Scientist: How does an antibody grip a site that combines an acidic loop, exposed strand backbone and hydrophobic patches flanked by arginines? The target is UPF0225 protein FHX52_1342, from Actinomycetes.

Target sequence: MTLGGGSRVVPEGELCPCDSTLPYAACCGPLVAGERLASTAEQLMRSRYTAYAVGEALHGWRTWHPATRPERVTPDPATTWTGLTVLRVEGGGEDDETGVVEFVARWREPSAGRGARTGELHEVSRFGRRAGRWLYVDGDVG

Starting antibody Fv: VH: EVQLVESGGGLVQPGGSLRLSCAASGFTLSYQGMHWVRQAPGKGLEWVGLINPYAGASIYDPKFQDRATISADNSKNTAYLQMNSLRAEDTAVYYCARTAFRRLQYWGQGTLVTVSS VL: DIQMTQSPSSLSASVGDRVTITCRASRDLNYELNWYQQKPGKAPKVLIYYADELQEGVPSRFSGSGSGTDYTLTISSLQPEDFATYYCLQGILLPMTFGQGTKVEIK

Predicted structure:
């Protein structure tokens, strides 16, 4: 069984979609590929955003707390994520057990007519450790 | 509101050094990258480098790599650009700028550095 | 490094004219192209990001278009306050690189 969306190869040297201004390979890439675990809640949140931006549904599902996780994660292929801004981080450090990350993400998609429909996702996301791993729990969407 | 204020410009002799400051308010520097961009009189914009406090790394245009250092003091919400071995062509207005949504959205008003004997 | 070439380097136009400025990159930018306006003595300000997204607070007479290596900024009806220099910026790779600028003079 294939979990949603195919992976995309990000060309070498391209900046990470999460707007960290680091190359993808030095930022979210290793986390999305499953090669490294997030050290902080913010790092996890950024990697989850990036996974949705590049169509890697497995990373989204894999990093979701089992108690709150949907049966599958299916990124909408019509949606293009066009930027991320982190507003606030509370806890979620390397030695913490919980964390909160507040962010705004912008998106666009074709409309039924002409032109693009755009909008923002504003979320206060909650994270927790389970067996040493950071996981997304849930969030308040505004 | 987001504000960026550069300081530390002025007249410097060739071969000298300077340290520019970028004091940030209205956001927490440690969540966002801070860039330095300069503009020589009558010339275009030139990217110098950035610090990413999220990863603790600084990245430079290669032509500045040998003599520029970008750093941050998160307790003061302030970023810095140290330039050494200054030359006349380093005369410019130096801006700090912060990204939002994958563009340089917030800019300071700049600080003038003049390198002259 | 990505080479960014703007044209024209300068232009003169009358109030009400349609103005078009182009930016060509040495590689595909995948829409990661922004447009900035800079007035004399002021810091640059973003007009367009992600090739065609209008920054909040920017008048709708500004628009962006393009894909791949070729991008365009259009001012549909030039106003006196649009006297400025315009820059494209690629944000897909480091070092970030600006186009050399286009100076727009009224009249």
């Amino acid at each position: 069984m294939t979990l949603g969306g195919g992976s995309r190869v990000v060309p070498e040297g391209e900046l990470c979609p999460c707007d960290s201004t680091l190359p993808y390979a030095a930022c979210c890439g290793p986390l999305v590929a499953g090669e490294r675990l997030a050290s902080t809640a913010e790092q996890l949140m950024r990697s989850r955003y990036t996974a949705y931006a590049v169509g890697e549904a497995l990373h989204g599902w894999r990093t979701w707390h089992p108690a709150t996780r949907p049966e599958r994660v299916t990124p909408d292929p019509a949606t293009t994520w066009t930027g991320l801004t982190v507003l606030r981080v509370e806890g979620g450090g390397e030695d913490d057990e919980t964390g909160v990350v507040e962010f705004v993400a912008r998106w666009r998609e074709p409309s039924a007519g002409r032109g693009a429909r755009t909008g923002e996702l504003h979320e206060v996301s909650r994270f927790g450790r389970r067996a040493g791993r950071w996981l997304y729990v849930d969030g308040d969407v505004g | 509101e987001v504000q960026l204020v550069e300081s530390g410009g002025g007249l410097v002799q060739p071969g000298g050094s300077l340290r520019l400051s970028c004091a940030a308010s209205g956001f927490t520097l440690s969540y966002q990258g801070m860039h330095w961009v300069r503009q020589a009189p009558g010339k275009g914009l030139e990217w110098v480098g950035l610090i990413n406090p999220y990863a603790g790394a600084s990245i430079y245009d290669p032509k500045f790599q040998d003599r520029a250092t970008i750093s941050a003091d998160n307790s003061k919400n302030t970023a810095y650009l140290q330039m050494n071995s200054l030359r006349a062509e380093d005369t410019a207005v130096y801006y700090c700028a912060r990204t939002a949504f994958r563009r340089l959205q917030y800019w300071g008003q700049g600080t003038l550095v003049t390198v002259s004997s | 490094d990505i080479q960014m070439t703007q044209s024209p380097s300068s232009l003169s136009a009358s109030v009400g004219d349609r103005v078009t400025i182009t930016c060509r990159a040495s590689r595909d930018l995948n829409y990661e192209l922004n447009w900035y306006q800079q007035k004399p003595g002021k810091a640059p300000k973003v007009l367009i990001y992600y090739a065609d997204e209008l920054q909040e607070g920017v008048p709708s007479r500004f628009s962006g278009s393009g894909s791949g290596t070729d991008y365009t900024l259009t001012i549909s009806s030039l106003q006196p306050e649009d006297f400025a220099t315009y820059y494209c910026l690629q944000g897909i790779l480091l070092p970030m690189t600006f186009g050399q600028g286009t100076k727009v003079e009224i009249k």

Colleague: It has to match polar groups while covering nonpolar ones. The structures and binding effects here are all computed, not measured. Numbering runs sequentially along each chain, and heavy or light marks the antibody's residues.

Scientist: How do heavy T99N and R102K, in CDR-H3, look for binding?

Colleague: Promising: predicted binding improves. Heavy Thr99 only grazes target Asp19, whereas asparagine's amide hydrogen-bonds to it. Heavy Lys102 keeps a backbone bond to Asp19 but loses arginine's bonds to the backbone of target Cys16 and Pro17. The new bond may outweigh those losses. Both swaps enter the working design.

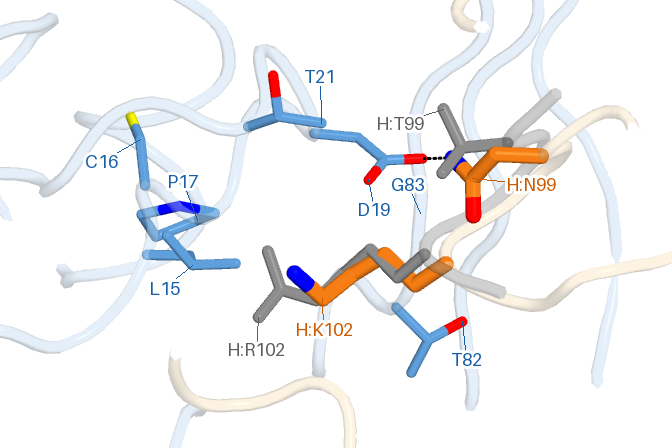
Heavy T99N and R102K near target Cys16, Pro17 and Asp19, with old side chains gray, new ones orange and target residues blue. Each close-up shows one of several predicted models, with close polar atoms joined by dashes; the discussion ignores those that don't recur across predictions.

Scientist: With heavy Y31V, Y54N and K102P, does it bind less or more avidly than the working design?

Colleague: Far less avidly, by prediction. No reliable pose emerges, so the new contacts are unknown. Heavy Tyr31 normally covers target Val86 through Val89, and heavy Tyr54 lies against a target helix. Losing both rings plausibly costs packing, and proline may distort CDR-H3.

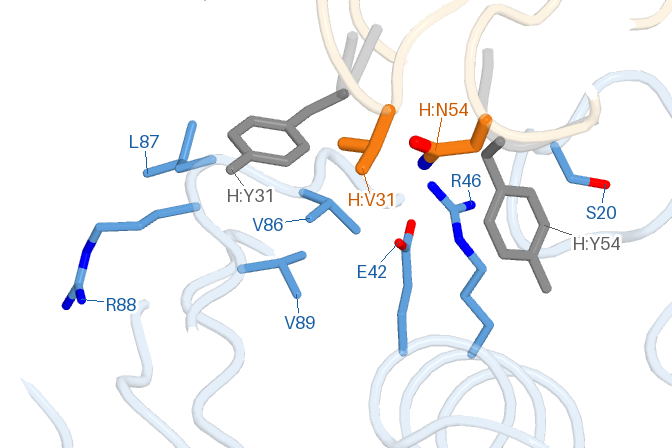
Heavy Y31V and Y54N, overlaid on the earlier pose, near target Glu42, Arg46 and Val86 through Val89.

Scientist: Do heavy A55M and light L93K make binding tighter or looser?

Colleague: Tighter in the model, so both stay. Light Lys93, in CDR-L3, retains leucine's contacts and adds a hydrogen bond to the backbone of target Glu12, in an acidic stretch that should suit lysine. Heavy Met55, in CDR-H2, touches target Leu22 as alanine does, now joined by heavy Asn52 and Ala57. Either swap could be responsible.

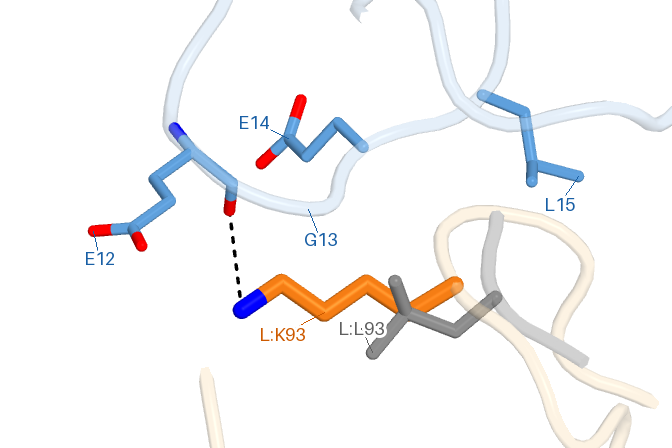
Light L93K beside target Glu12, Gly13 and Glu14.

Scientist: If built, would a variant with heavy N52R and N99H beat the working design?

Colleague: Probably not; they are predicted to be even. Heavy Arg52 loses asparagine's bond to the target Ser20 backbone and approaches the similarly charged target Arg46. Heavy His99 loses the bonds to target Asp19. The contacts don't explain why this costs so little. Neither swap is kept.

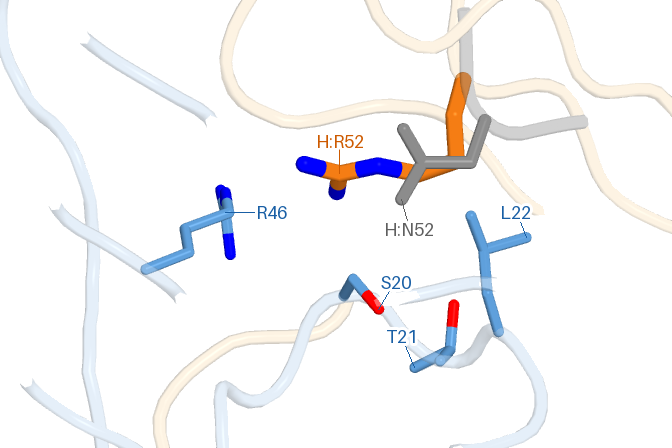
Heavy N52R near target Ser20, Leu22 and Arg46.

Scientist: Do heavy Y31K and Y54H, with light Y50F, improve or worsen binding?

Colleague: They worsen predicted binding greatly. Heavy Lys31 loses tyrosine's strand packing and its bond to the target Val89 backbone, while heavy His54 merely brushes target Glu42. Light Phe50 still meets target Arg108, so the heavy swaps seem the likelier cause.

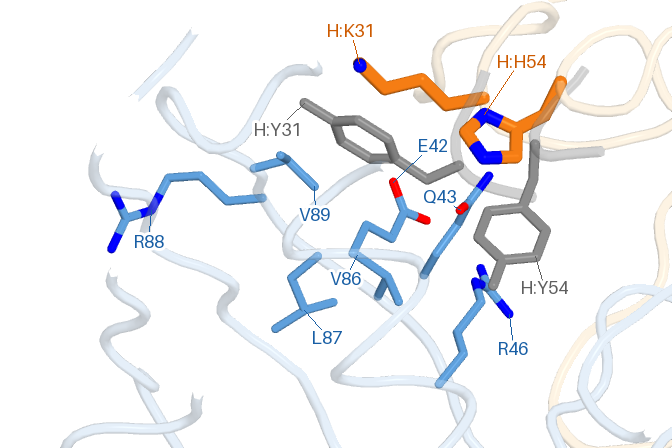
Heavy Y31K and Y54H near target Glu42, Arg46 and Val89.

Scientist: Does pairing light Y50Q with light L94Q improve affinity?

Colleague: No, computed affinity drops. Light Gln50 trades ring packing against target Arg108 for a backbone bond to target Arg114. Light Gln94 still meets target Leu15 and bonds to the target Thr21 backbone, but light Lys93 loses its hydrogen bond. The new polar contacts apparently don't repay the losses.

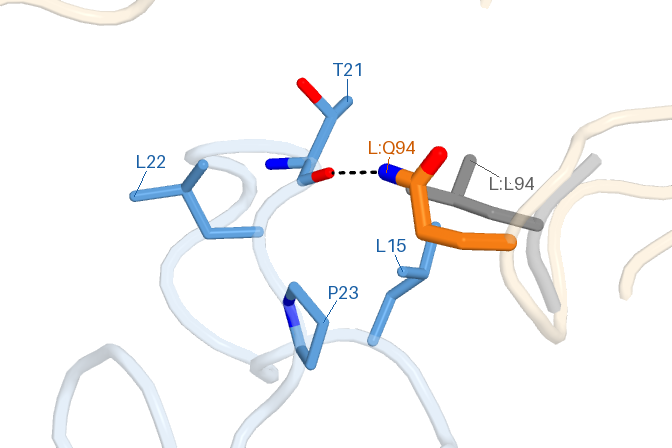
Light L94Q among target Leu15, Thr21 and Pro23.

Scientist: How does a step with heavy N99Q and light Y50K look?

Colleague: Poor; modelled binding deteriorates. The longer heavy Gln99 still bonds to target Asp19, but no longer to its backbone, and heavy His35 loses target Thr21. Light Lys50 gives up contact with target Arg108, perhaps because both are positive.

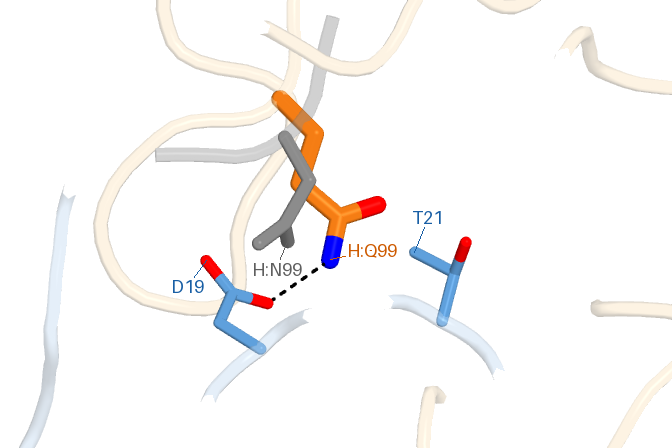
Heavy N99Q beside target Asp19 and Thr21.

Scientist: Is binding less or more avid with heavy R103S and light I92Q?

Colleague: Less avid, the prediction says. Heavy Ser103 removes a positive charge near target Arg106, and light Gln92 preserves isoleucine's backbone bond to target Leu15, so neither looks harmful locally. The cost may lie elsewhere: light Glu32 nears the negative target Glu14, and heavy His35 and Leu50 lose contacts with target Thr21.

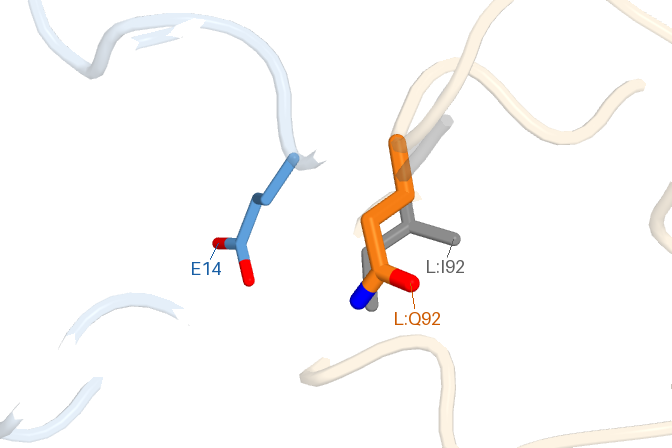
Light I92Q beside target Glu14.

Scientist: Would heavy Y31V and N52L, plus light D52N, bind more tightly or more loosely?

Colleague: More loosely, as modelled. Heavy Val31 reaches target Val86 and Val89 but lacks tyrosine's breadth and hydroxyl. Heavy Leu52's side chain cannot hydrogen-bond to target Ser20, and neutral light Asn52 forfeits a salt bridge to target Arg108. Each loss could contribute.

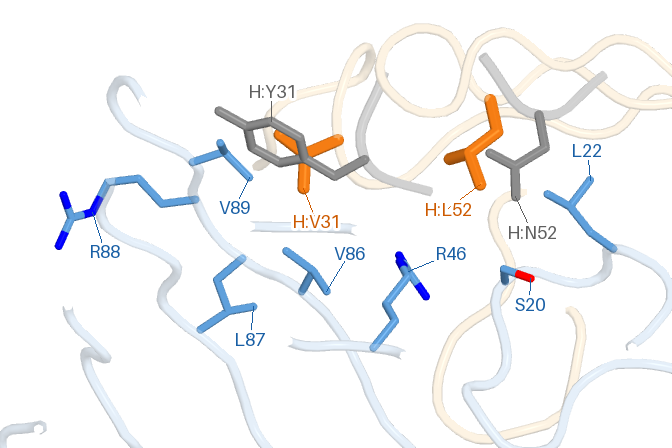
Heavy Y31V and N52L near target Ser20, Leu22, Val86 and Val89.

Scientist: Would heavy R98F with F101D outperform the working design?

Colleague: Probably not; it is expected to fall short. Heavy Phe101 spreads over target Gly83 through Thr85, Val104 and Arg106. Aspartate exchanges that packing for a salt bridge to Arg106, seemingly a poor trade. Heavy Phe98 also loses arginine's faint contact with target Thr85.

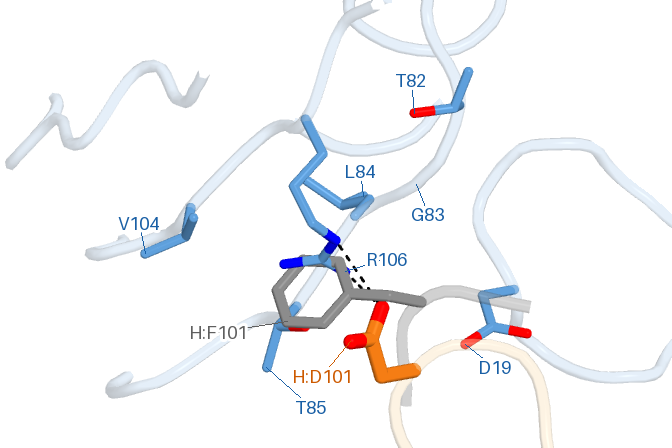
Heavy F101D near target Leu84, Thr85, Val104 and Arg106.

Scientist: Do heavy Q32Y and N52R, with light I92L, help or hurt binding?

Colleague: They hurt predicted binding severely, leaving no trustworthy pose to inspect. The original residues bond to the target backbone at Val86, Ser20 and Leu15, respectively. Heavy Arg52 is tolerated in an earlier step, which casts suspicion on bulky heavy Tyr32, light Leu92 or the combination.

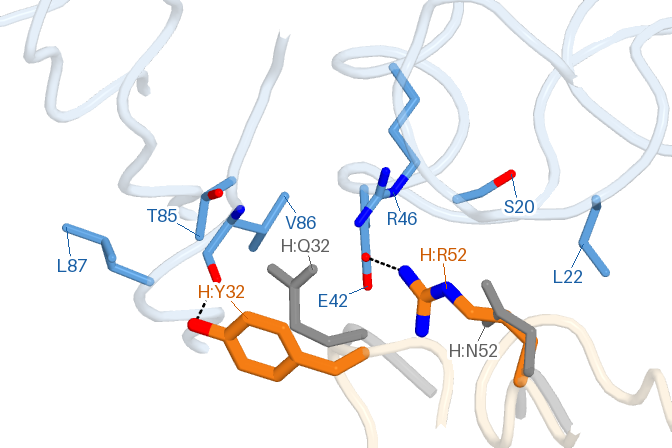
Heavy Q32Y and N52R with target Ser20, Arg46 and Val86.

Scientist: Does affinity improve with heavy Q32P and light M96L?

Colleague: No, predicted affinity is about steady. Heavy Pro32 loses the bond to target Val86, and light Leu96 loses methionine's contact with target Thr21. Heavy Tyr31 shifts some packing toward the target helix and heavy Tyr54 bonds to target Thr40, which may compensate. The working design stands.

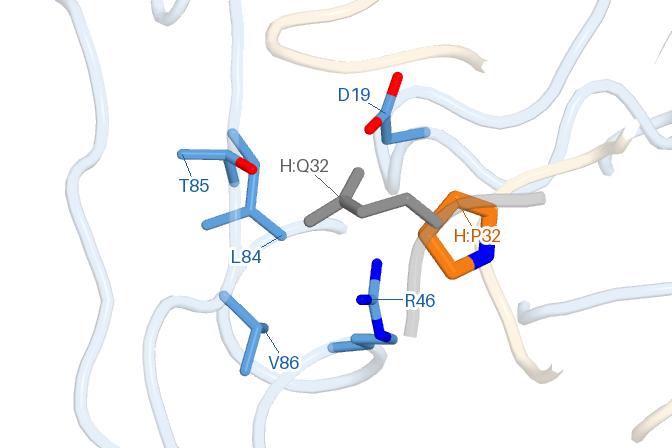
Heavy Q32P near target Asp19, Arg46 and Val86.

Scientist: How do heavy M55A and light L94A look?

Colleague: Unfavorable; computed binding weakens. Heavy Met55 rests against target Leu22 and light Leu94 against target Leu15, but the alanines hardly reach them. These leucines seem to favor larger nonpolar partners, though this step doesn't separate the two.

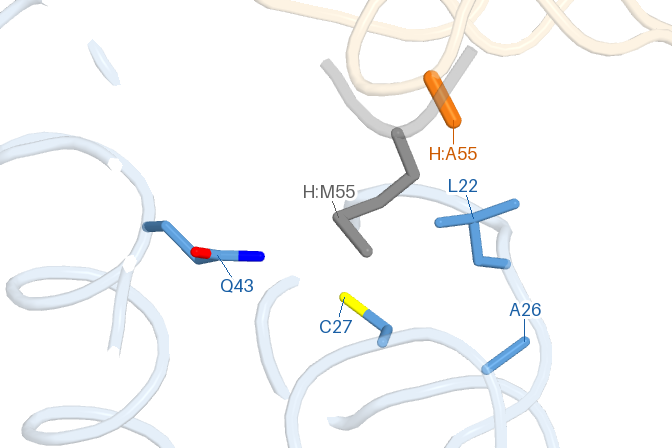
Heavy M55A near target Leu22, Cys27 and Gln43.

Scientist: With heavy S30A and G33A, plus light Y31K, is binding less or more avid?

Colleague: More avid in the prediction, and all three are kept. Heavy Ala33, in CDR-H1, sets a methyl against target Thr21, where glycine makes no lasting contact. The other two positions have no stable contact before or after, making Ala33 the likeliest contributor, though it is never tried alone.

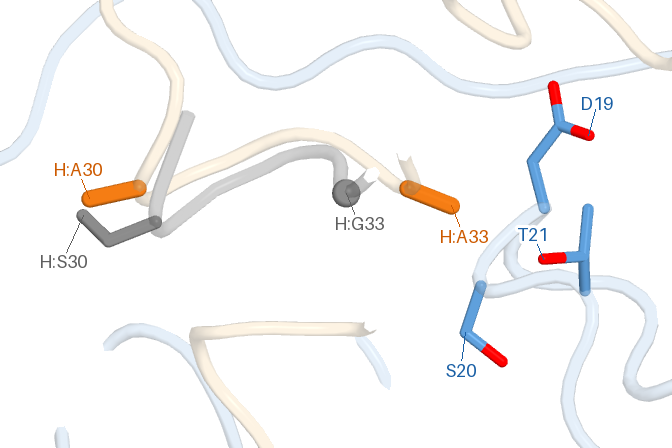
Heavy S30A and G33A with target Asp19, Ser20 and Thr21.

Scientist: Which design is best overall?

Colleague: The one carrying heavy S30A, G33A, A55M, T99N and R102K with light Y31K and L93K. It is predicted to bind far better than the start, with a confidently modelled interface.

Final sequence: VH: EVQLVESGGGLVQPGGSLRLSCAASGFTLAYQAMHWVRQAPGKGLEWVGLINPYMGASIYDPKFQDRATISADNSKNTAYLQMNSLRAEDTAVYYCARNAFKRLQYWGQGTLVTVSS VL: DIQMTQSPSSLSASVGDRVTITCRASRDLNKELNWYQQKPGKAPKVLIYYADELQEGVPSRFSGSGSGTDYTLTISSLQPEDFATYYCLQGIKLPMTFGQGTKVEIK

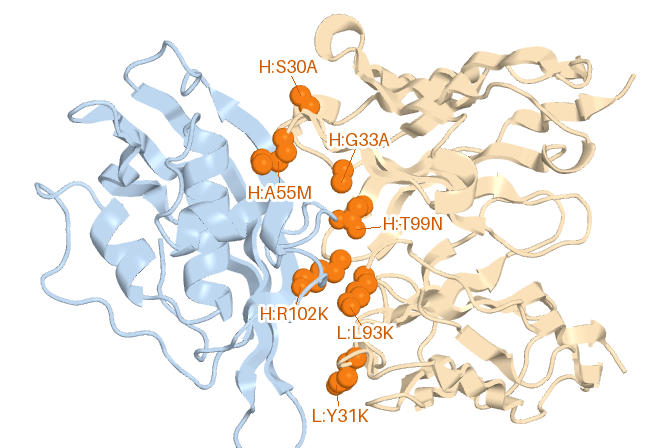
The final complex, with the target pale blue, the binder pale orange and side chains that differ from the start as orange spheres.

Scientist: So what does this target want from a binder?

Colleague: The predictions favor a close fit around its loop: a short amide at heavy 99 for target Asp19, heavy Ala33 and His35 against target Thr21, and sizeable nonpolar side chains at heavy 55 and light 94 for the target leucines. Light Lys93 suits the acidic stretch. Across the target's strands and helix, they favor aromatic rings at heavy 31, 54 and 101 and light 50.

They disfavor replacing those rings with small or charged groups, or trimming the nonpolar contacts, while some hydrogen bonds appear dispensable. Because every step combines swaps, these preferences for individual positions remain inferences.